# Mutations in an antibody Fv against a Bradyrhizobium DUF2158 domain-containing protein

Target sequence: MELKAGDIVMLKSGGQPLTVADVKGDDVICLWMGAEGDLFRETLPLAVLEHLEELDDEDEDEDDEDEE

Starting Fv: VH: EVQLLESGGGLVQPGGSLRLSCAASGFSFSTRLMSWVRQAPGKGLEWVSSILKDGSIIYYADSVKGRFTISRDNSKNTLYLQMNSLRAEDTAVYYCARNIYDGSTYEFGIDVWGQGTTVTVSS VL: QAVLTQPASLSASPGASASLTCTLRSGLNVRYFVIKWYQQKPGSPPQYLLRYYSDSKKQQGSGVPSRFSGSKDASANAGILLISGLQSEDEADYYCMIVDVHRYVFGGGTKLTVL

The two are predicted to dock like this:
Amino acid sequence: MELKAGDIVMLKSGGQPLTVADVKGDDVICLWMGAEGDLFRETLPLAVLEHLEELDDEDEDEDDEDEE
Amino acid sequence: EVQLLESGGGLVQPGGSLRLSCAASGFSFSTRLMSWVRQAPGKGLEWVSSILKDGSIIYYADSVKGRFTISRDNSKNTLYLQMNSLRAEDTAVYYCARNIYDGSTYEFGIDVWGQGTTVTVSS
Amino acid sequence: QAVLTQPASLSASPGASASLTCTLRSGLNVRYFVIKWYQQKPGSPPQYLLRYYSDSKKQQGSGVPSRFSGSKDASANAGILLISGLQSEDEADYYCMIVDVHRYVFGGGTKLTVL
Repeated sequence: MELKAGDIVMLKSGGQPLTVADVKGDDVICLWMGAEGDLFRETLPLAVLEHLEELDDEDEDEDDEDEE
Repeated sequence: EVQLLESGGGLVQPGGSLRLSCAASGFSFSTRLMSWVRQAPGKGLEWVSSILKDGSIIYYADSVKGRFTISRDNSKNTLYLQMNSLRAEDTAVYYCARNIYDGSTYEFGIDVWGQGTTVTVSS
Repeated sequence: QAVLTQPASLSASPGASASLTCTLRSGLNVRYFVIKWYQQKPGSPPQYLLRYYSDSKKQQGSGVPSRFSGSKDASANAGILLISGLQSEDEADYYCMIVDVHRYVFGGGTKLTVL
């Protein structure tokens, strides 16, 4: 998976979407807004992240393919 | 067979120090995220710390920041927890824990737990 | 308010089903979380049971019987662990867990009694 600044990602474990601020090898600097409007920043490993589009697409596919 | 075996627990006075070890076998230790989770007597589970495969990223629970240091030696397949400035509320069974893997990806979470080692902080 | 709330205890008869809930606090939405479940018997470490995001994105732990399953109740903002065909060995403490960015957050646990 290739990430760049401005990409929107999710943890594979779920939660709110995160914005990629920078990518340094396997270290991804992510940003998000707290409920009270504070900006939070954390470094997360690439291996725990997914592109938001992949997560949304999987939800849309679920009901159509479980006919067996 | 996958095994995580903790050691180094014991009785210590408040303000003291202990170093826990976790010997890992049966899997590629150097490729996994590892964690410590503790359980006070009669209480629930509390996450303590996590460390990435190469040690580049480390996370701590707020209750232990500045007092505990997680580390690993991939050449020895061993995870460590250095505990300093121990308090009575640190009394617990400490579990070594391995992240979830589904055959293709790694994620946060725990799929294998060790047997635990008991730490008692008492005067 | 606790991040995850589980009832302290639950009782059910052998052969029946038990539905264990794990409610997320307000401000979190269960729809977006992978809910992980653990079983702990007295004197033993916890064991991984399963994780559930959706019917198409879920995983059973190694060796965990299919009578254990996960689901969600969106109206209650809760993850659900269903145990069908209850057996005496299912008597244990059950913990749910979510990952809040990088923090592993456990529920308080439910003691399941099979009578």

The target was a DUF2158 domain-containing protein from Bradyrhizobium. All complexes described here were modeled, and the binding outcomes drawn from them were predictions, not measurements. Numbering is sequential along each chain, with binder residues labeled VH or VL.

## The site

The starting Fv covered a hydrophobic patch made of target Leu11, Trp32, Leu44 and Pro45, all in strands, and the helical Val48. VH Phe108 and VL Val101 lay against this patch, while CDR-H2 met target Asp27 and the strand from Glu42 to Pro45. CDR-L1 followed the target loop from Lys12 to Gly15, pairing with it through backbone hydrogen bonds, and CDR-L2 reached target Glu50.

Each mutant was compared with the parent sequence, meaning the best design at that point.

## VH Ile57 to Val

When VH Ile57 to Val was assessed, the mutant was predicted to underperform the parent sequence. This CDR-H2 isoleucine had rested against target Asp27, Thr43, Leu44 and Pro45, whereas the mutant could not be placed reliably on the target. Valine keeps the branched shape but is one carbon smaller, so it may have covered this surface less fully. Isoleucine was retained.

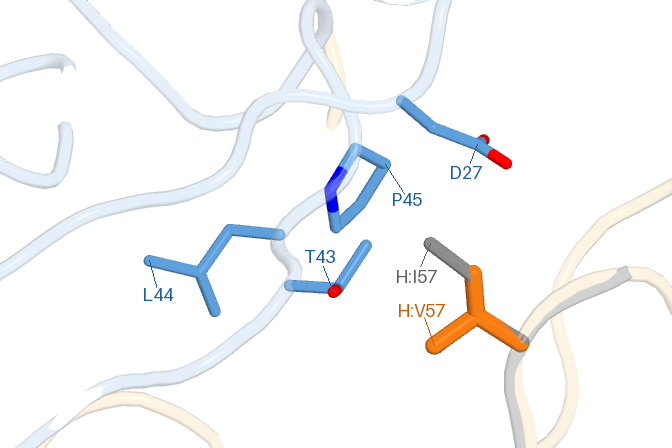
VH Ile57 to Val, laid onto the parent's pose, with the old side chain in gray, the new one in orange and target Asp27, Thr43, Leu44 and Pro45 in blue. Here and below, any dashes link polar atoms that lie close in one sampled model; the text counts only contacts that most of the models share.

## VH Thr105 to Phe

After VH Thr105 to Phe, the binder showed a loss in predicted affinity relative to the parent sequence. The threonine, in CDR-H3, had leaned on target Lys12. The mutant gave no dependable model, but a phenyl ring may have been too bulky for a place that accommodated a small polar residue. The mutation was dropped.

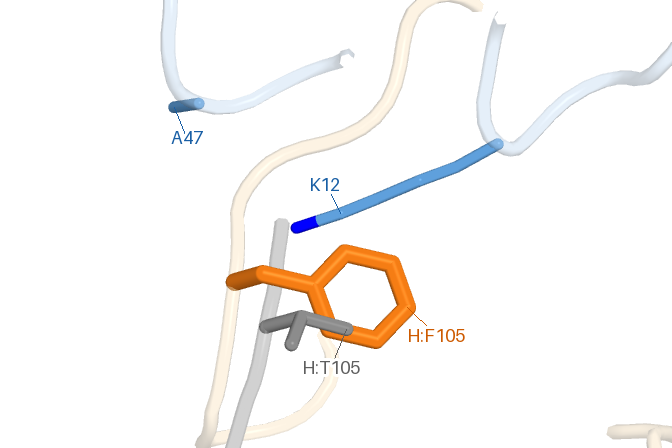
VH Thr105 to Phe, with target Lys12 and Ala47.

## VH Phe108 to Ala and VL Val34 to Ser

For the mutant combining VH Phe108 to Ala with VL Val34 to Ser, binding was expected to be weaker than that of the parent sequence. VH Phe108, in CDR-H3, had covered target Leu11, Leu44, Pro45 and Val48. VL Val34, in CDR-L1, had touched target Ser13 and shared a backbone hydrogen bond with it.

The mutant's position was uncertain. Removing a ring from a hydrophobic patch was a plausible cost, since alanine buries far less surface, but the effects of the two mutations could not be separated. Neither was kept.

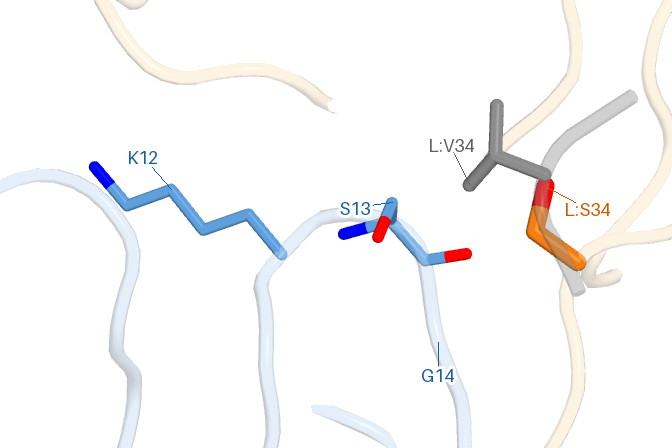
VL Val34 to Ser, with target Lys12, Ser13 and Gly14.

## VH Leu52 to Asp and VL Tyr32 to Phe

In the mutant carrying VH Leu52 to Asp and VL Tyr32 to Phe, the modeled interaction with the target was greatly strengthened. In CDR-H2, the leucine had touched target Pro45, while the aspartate sat near target Asp27, a normally unfavorable pairing of like charges. In CDR-L1, phenylalanine preserved the tyrosine's backbone hydrogen bond to target Gly15, though not its packing there in this model.

These local changes did not explain the gain, but new contacts appeared elsewhere. VH Lys53 formed a salt bridge with target Asp26, VH Ser56 hydrogen-bonded to target Asp27, and VL Val101 reached target Leu11. The loops may have settled into a better fit, although neither mutation could be credited alone. The double mutant became the parent sequence.

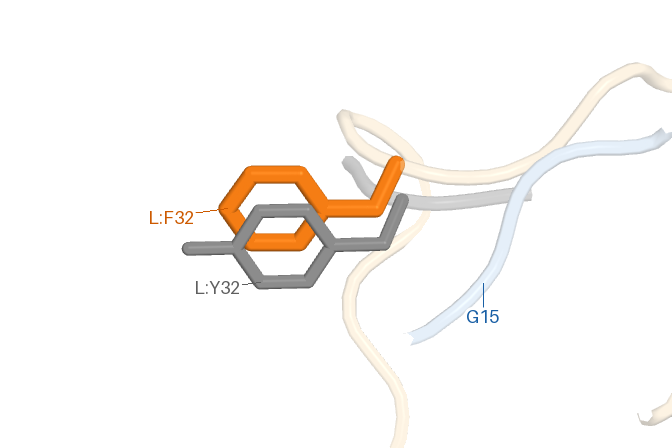
VL Tyr32 to Phe, with target Gly15.

## VH Tyr59 to Arg

The VH Tyr59 to Arg mutant was predicted to bind much more weakly than the parent sequence. This CDR-H2 tyrosine had lain against target Glu42 and hydrogen-bonded to the backbone of target Thr43. Arginine might seem a natural partner for glutamate, yet no convincing complex emerged. A flexible charged chain probably could not replace a rigid ring that offered both packing and a well-placed hydrogen bond. Tyrosine stayed.

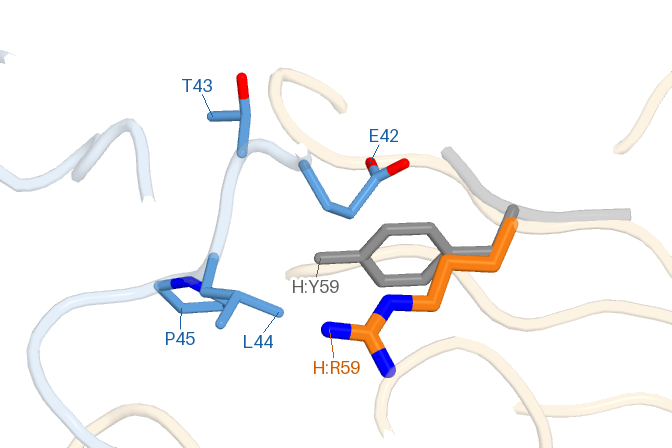
VH Tyr59 to Arg, laid onto the parent's pose, with target Glu42, Thr43, Leu44 and Pro45.

## VH Ile57 to Leu and VH Tyr106 to Arg

Together, VH Ile57 to Leu and VH Tyr106 to Arg were a large loss for predicted binding. In the parent, VH Ile57 still spanned target Asp27 and Thr43 to Pro45, and VH Tyr106 in CDR-H3 lay on the helical target residues Ala47 and Val48. The mutant's contacts could not be established. Leucine moves a branch point and arginine brings charge to a nonpolar contact, so either could have spoiled the fit. Both were discarded.

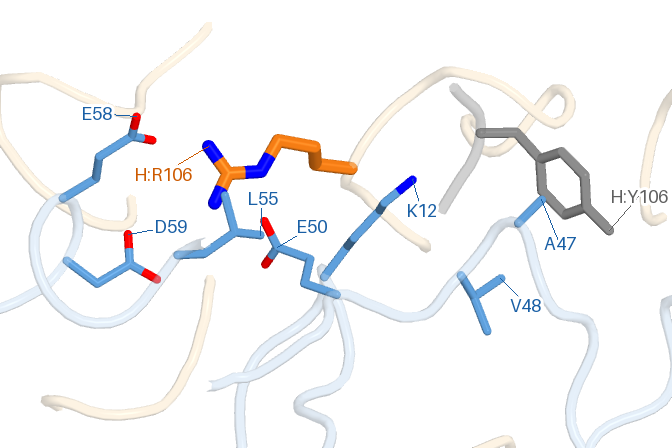
VH Tyr106 to Arg, laid onto the parent's pose, with target residues including Lys12, Ala47, Val48 and Glu50.

## VL Lys57 to Arg

On assessment, the VL Lys57 to Arg mutant far outperformed the parent sequence in computed binding. Both the old and the new residue at this CDR-L2 position formed a salt bridge with target Glu50, so the type of contact did not account for the difference. Arginine's flat guanidinium group reaches farther and can engage both oxygens of a carboxylate, which may have improved the geometry. This mutant became the parent sequence.

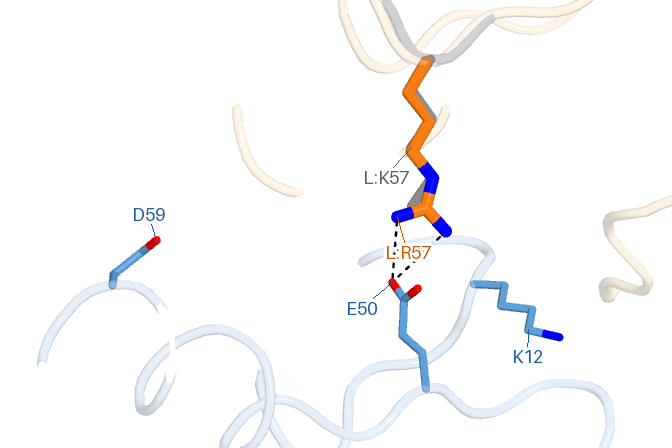
VL Lys57 to Arg, with target Lys12, Glu50 and Asp59.

## VH Asp52 to His and VL Val34 to Gln

After VH Asp52 to His and VL Val34 to Gln, predicted affinity fell far below that of the parent sequence. Histidine removed the negative charge beside target Asp27, which looked helpful on paper, but the mutant had no well-defined binding mode. The longer glutamine may have disturbed the backbone pairing of VL Val34 with target Ser13, or histidine may have unsettled CDR-H2. The pair left that question open and was not carried forward.

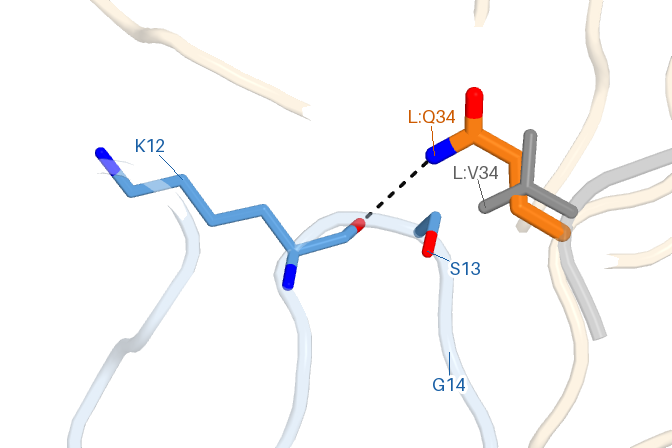
VL Val34 to Gln, with target Lys12, Ser13 and Gly14.

## VH Tyr106 to Trp

For VH Tyr106 to Trp, the expectation was much weaker binding than with the parent sequence. Tyrosine had fitted against target Ala47 and Val48, while the tryptophan mutant could not be positioned with confidence. Aromatic character alone was apparently insufficient, perhaps because the larger indole did not fit beside the helix. Tyrosine was kept.

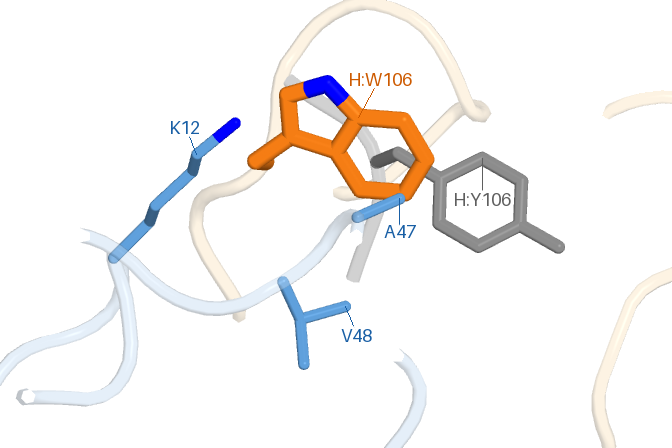
VH Tyr106 to Trp, with target Lys12, Ala47 and Val48.

## VL Asp100 to Tyr

In the VL Asp100 to Tyr mutant, the computed interaction was severely weakened. This CDR-L3 aspartate had made no consistent contact with the target, and the mutant's model was unreliable, so contacts offered no explanation. The aspartate may have helped shape the loop that presented VL Val99, Val101 and His102 to the target. The parent sequence was unchanged.

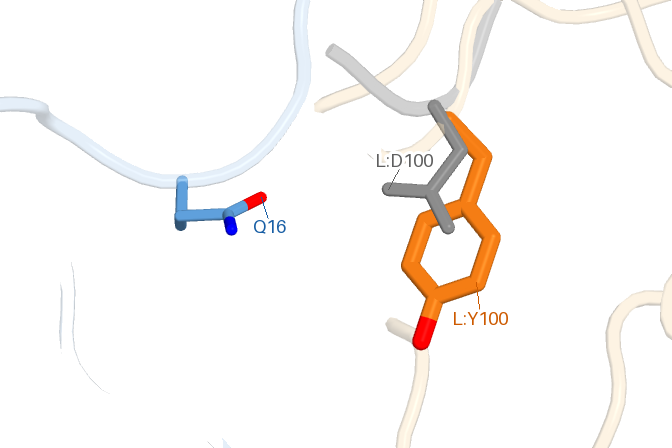
VL Asp100 to Tyr, laid onto the parent's pose, with target Gln16.

## VL Arg57 to Leu

The VL Arg57 to Leu mutant was expected to show far weaker binding than the parent sequence. Arginine had paired with target Glu50, and no trustworthy arrangement was found with leucine. A short hydrocarbon side chain cannot form a salt bridge, which was the likely cost. Arginine remained.

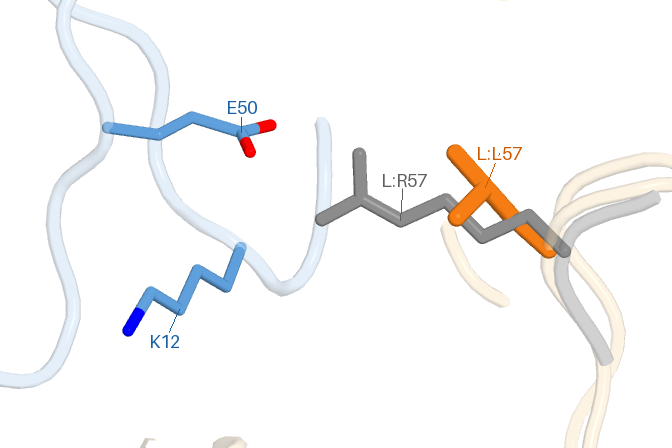
VL Arg57 to Leu, laid onto the parent's pose, with target Lys12 and Glu50.

## VH Phe108 to Ile

VH Phe108 to Ile was a major loss for modeled binding. The phenyl ring had stretched across target Leu11, Leu44, Pro45 and Val48, and the mutant's placement was unresolved. Isoleucine is also hydrophobic, but it is shorter and branches near the backbone, so it probably could not fill the same space. The mutation was set aside.

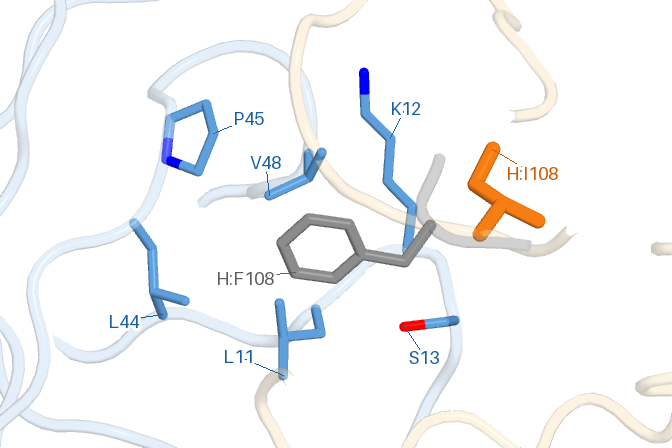
VH Phe108 to Ile, laid onto the parent's pose, with target residues including Leu11, Leu44, Pro45 and Val48.

## VH Phe108 to Trp

When VH Phe108 to Trp was assessed, the binder was predicted to fall far short of the parent sequence. A larger ring facing the same hydrophobic patch yielded no credible complex. Taken with the isoleucine mutant and the double mutant containing alanine, this suggested a space closely matched to phenylalanine, which was retained.

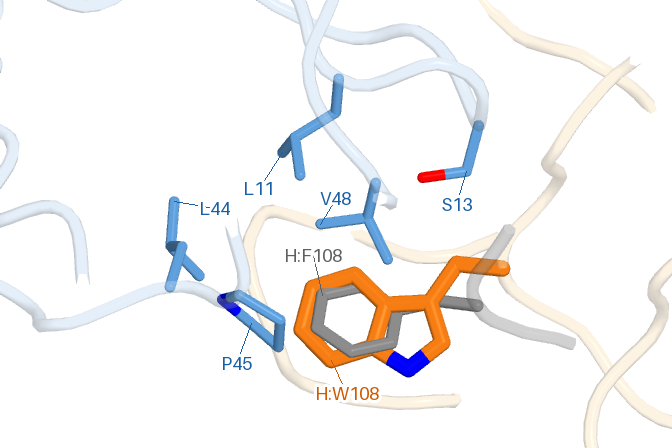
VH Phe108 to Trp, laid onto the parent's pose, with target Leu11, Ser13, Leu44, Pro45 and Val48.

## VL Arg57 to Tyr

After VL Arg57 to Tyr, the binder showed a steep loss in computed affinity relative to the parent sequence. The parent's salt bridge to target Glu50 gave way to a model too uncertain to interpret. Tyrosine can donate a hydrogen bond but, like leucine, is uncharged, which pointed again to a need for positive charge here. It was not adopted.

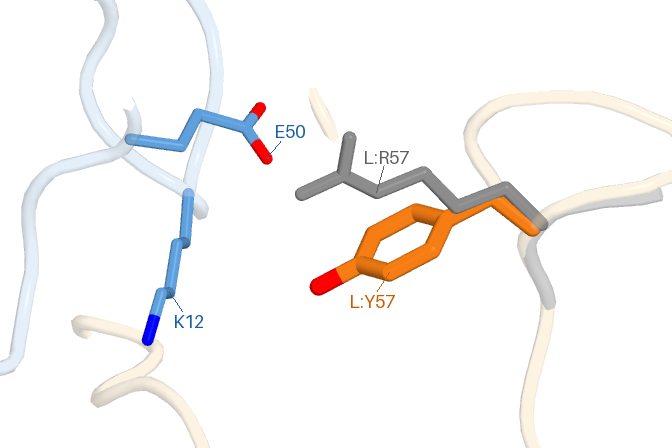
VL Arg57 to Tyr, laid onto the parent's pose, with target Lys12 and Glu50.

## VL Lys36 to Ala

For VL Lys36 to Ala, binding was expected to be much weaker than that of the parent sequence. This CDR-L1 lysine had only grazed target Ser13, and the mutant lacked a clear pose. So slight a contact did not explain so large an effect, though the lysine may have supported neighboring loops or complemented the target's overall negative charge. It stayed in place.

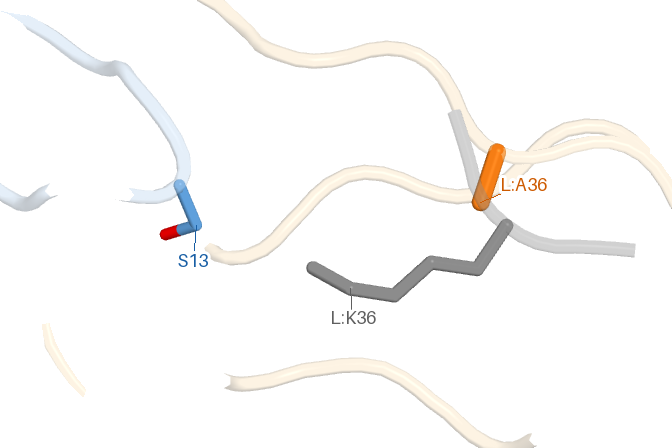
VL Lys36 to Ala, with target Ser13.

## VH Tyr106 to Arg

In the single mutant VH Tyr106 to Arg, the predicted interaction was greatly weakened. The complex was again poorly defined, this time with VH Ile57 intact, so arginine was damaging on its own in this parent. Together with the tryptophan result, this suggested that target Ala47 and Val48 favored an uncharged ring of tyrosine's size. The mutation was rejected.

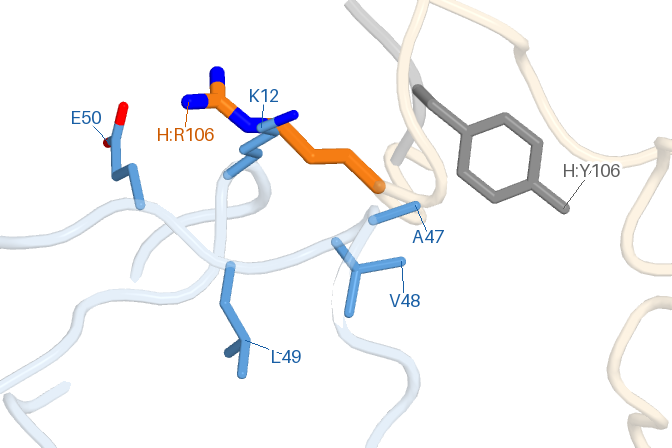
VH Tyr106 to Arg, laid onto the parent's pose, with target Lys12, Ala47, Val48, Leu49 and Glu50.

## VL Tyr53 to Lys

VL Tyr53 to Lys was a gain for predicted binding over the parent sequence. Neither residue at this CDR-L2 position made a persistent contact with the target, so direct contacts did not explain the result. One possibility was longer-range attraction between the added positive charge and the target's acidic C-terminal tail. The mutation was carried forward.

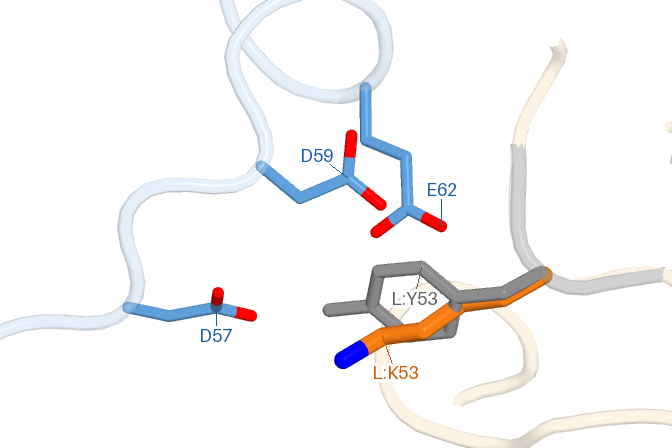
VL Tyr53 to Lys, with the parent binder laid onto the mutant's pose, alongside target Asp57, Asp59 and Glu62.

## The resulting design

The best design overall combined VH Leu52 to Asp with VL Tyr32 to Phe, VL Tyr53 to Lys and VL Lys57 to Arg. It was predicted to bind far better than the starting Fv, and its interface was modeled with confidence.

Final Fv: VH: EVQLLESGGGLVQPGGSLRLSCAASGFSFSTRLMSWVRQAPGKGLEWVSSIDKDGSIIYYADSVKGRFTISRDNSKNTLYLQMNSLRAEDTAVYYCARNIYDGSTYEFGIDVWGQGTTVTVSS VL: QAVLTQPASLSASPGASASLTCTLRSGLNVRFFVIKWYQQKPGSPPQYLLRYKSDSRKQQGSGVPSRFSGSKDASANAGILLISGLQSEDEADYYCMIVDVHRYVFGGGTKLTVL

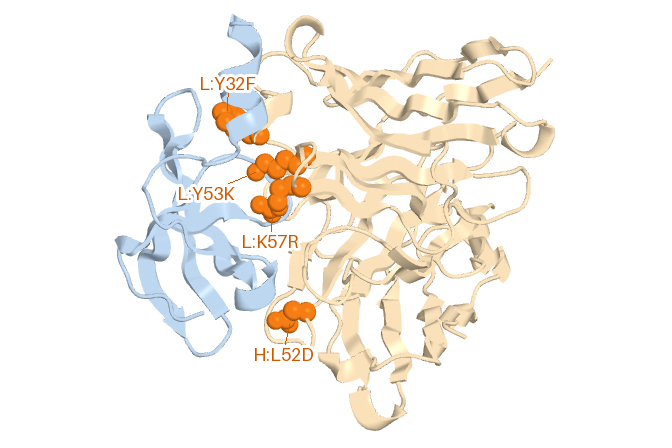
The whole final complex, with the target in pale blue, the binder in pale orange and the side chains that differ from the start as orange spheres.

## What this target wanted from a binder

The predictions favored closely fitted hydrophobic contacts: phenylalanine at VH 108 on target Leu11, Leu44, Pro45 and Val48, tyrosine at VH 106 against the helix, and isoleucine at VH 57 with tyrosine at VH 59 along the strand. VL Val101 added to this packing, although it was never varied. VL Phe32 and Val34 held the target loop through backbone hydrogen bonds.

Around that core, the predictions favored positive charge in CDR-L2, especially arginine at VL 57 opposite target Glu50, and also lysine at VL 53. Aspartate at VH 52 and phenylalanine at VL 32 were supported as a pair, accompanied by polar contacts from VH Lys53 and Ser56 to target Asp26 and Asp27.

The predictions argued against resizing the fitted side chains, replacing VH Tyr59 or Tyr106 with arginine, putting a bulky ring at VH 105 and removing the charge at VL 57. They also favored keeping VL Lys36 and Asp100, even though these had little or no direct contact with the target.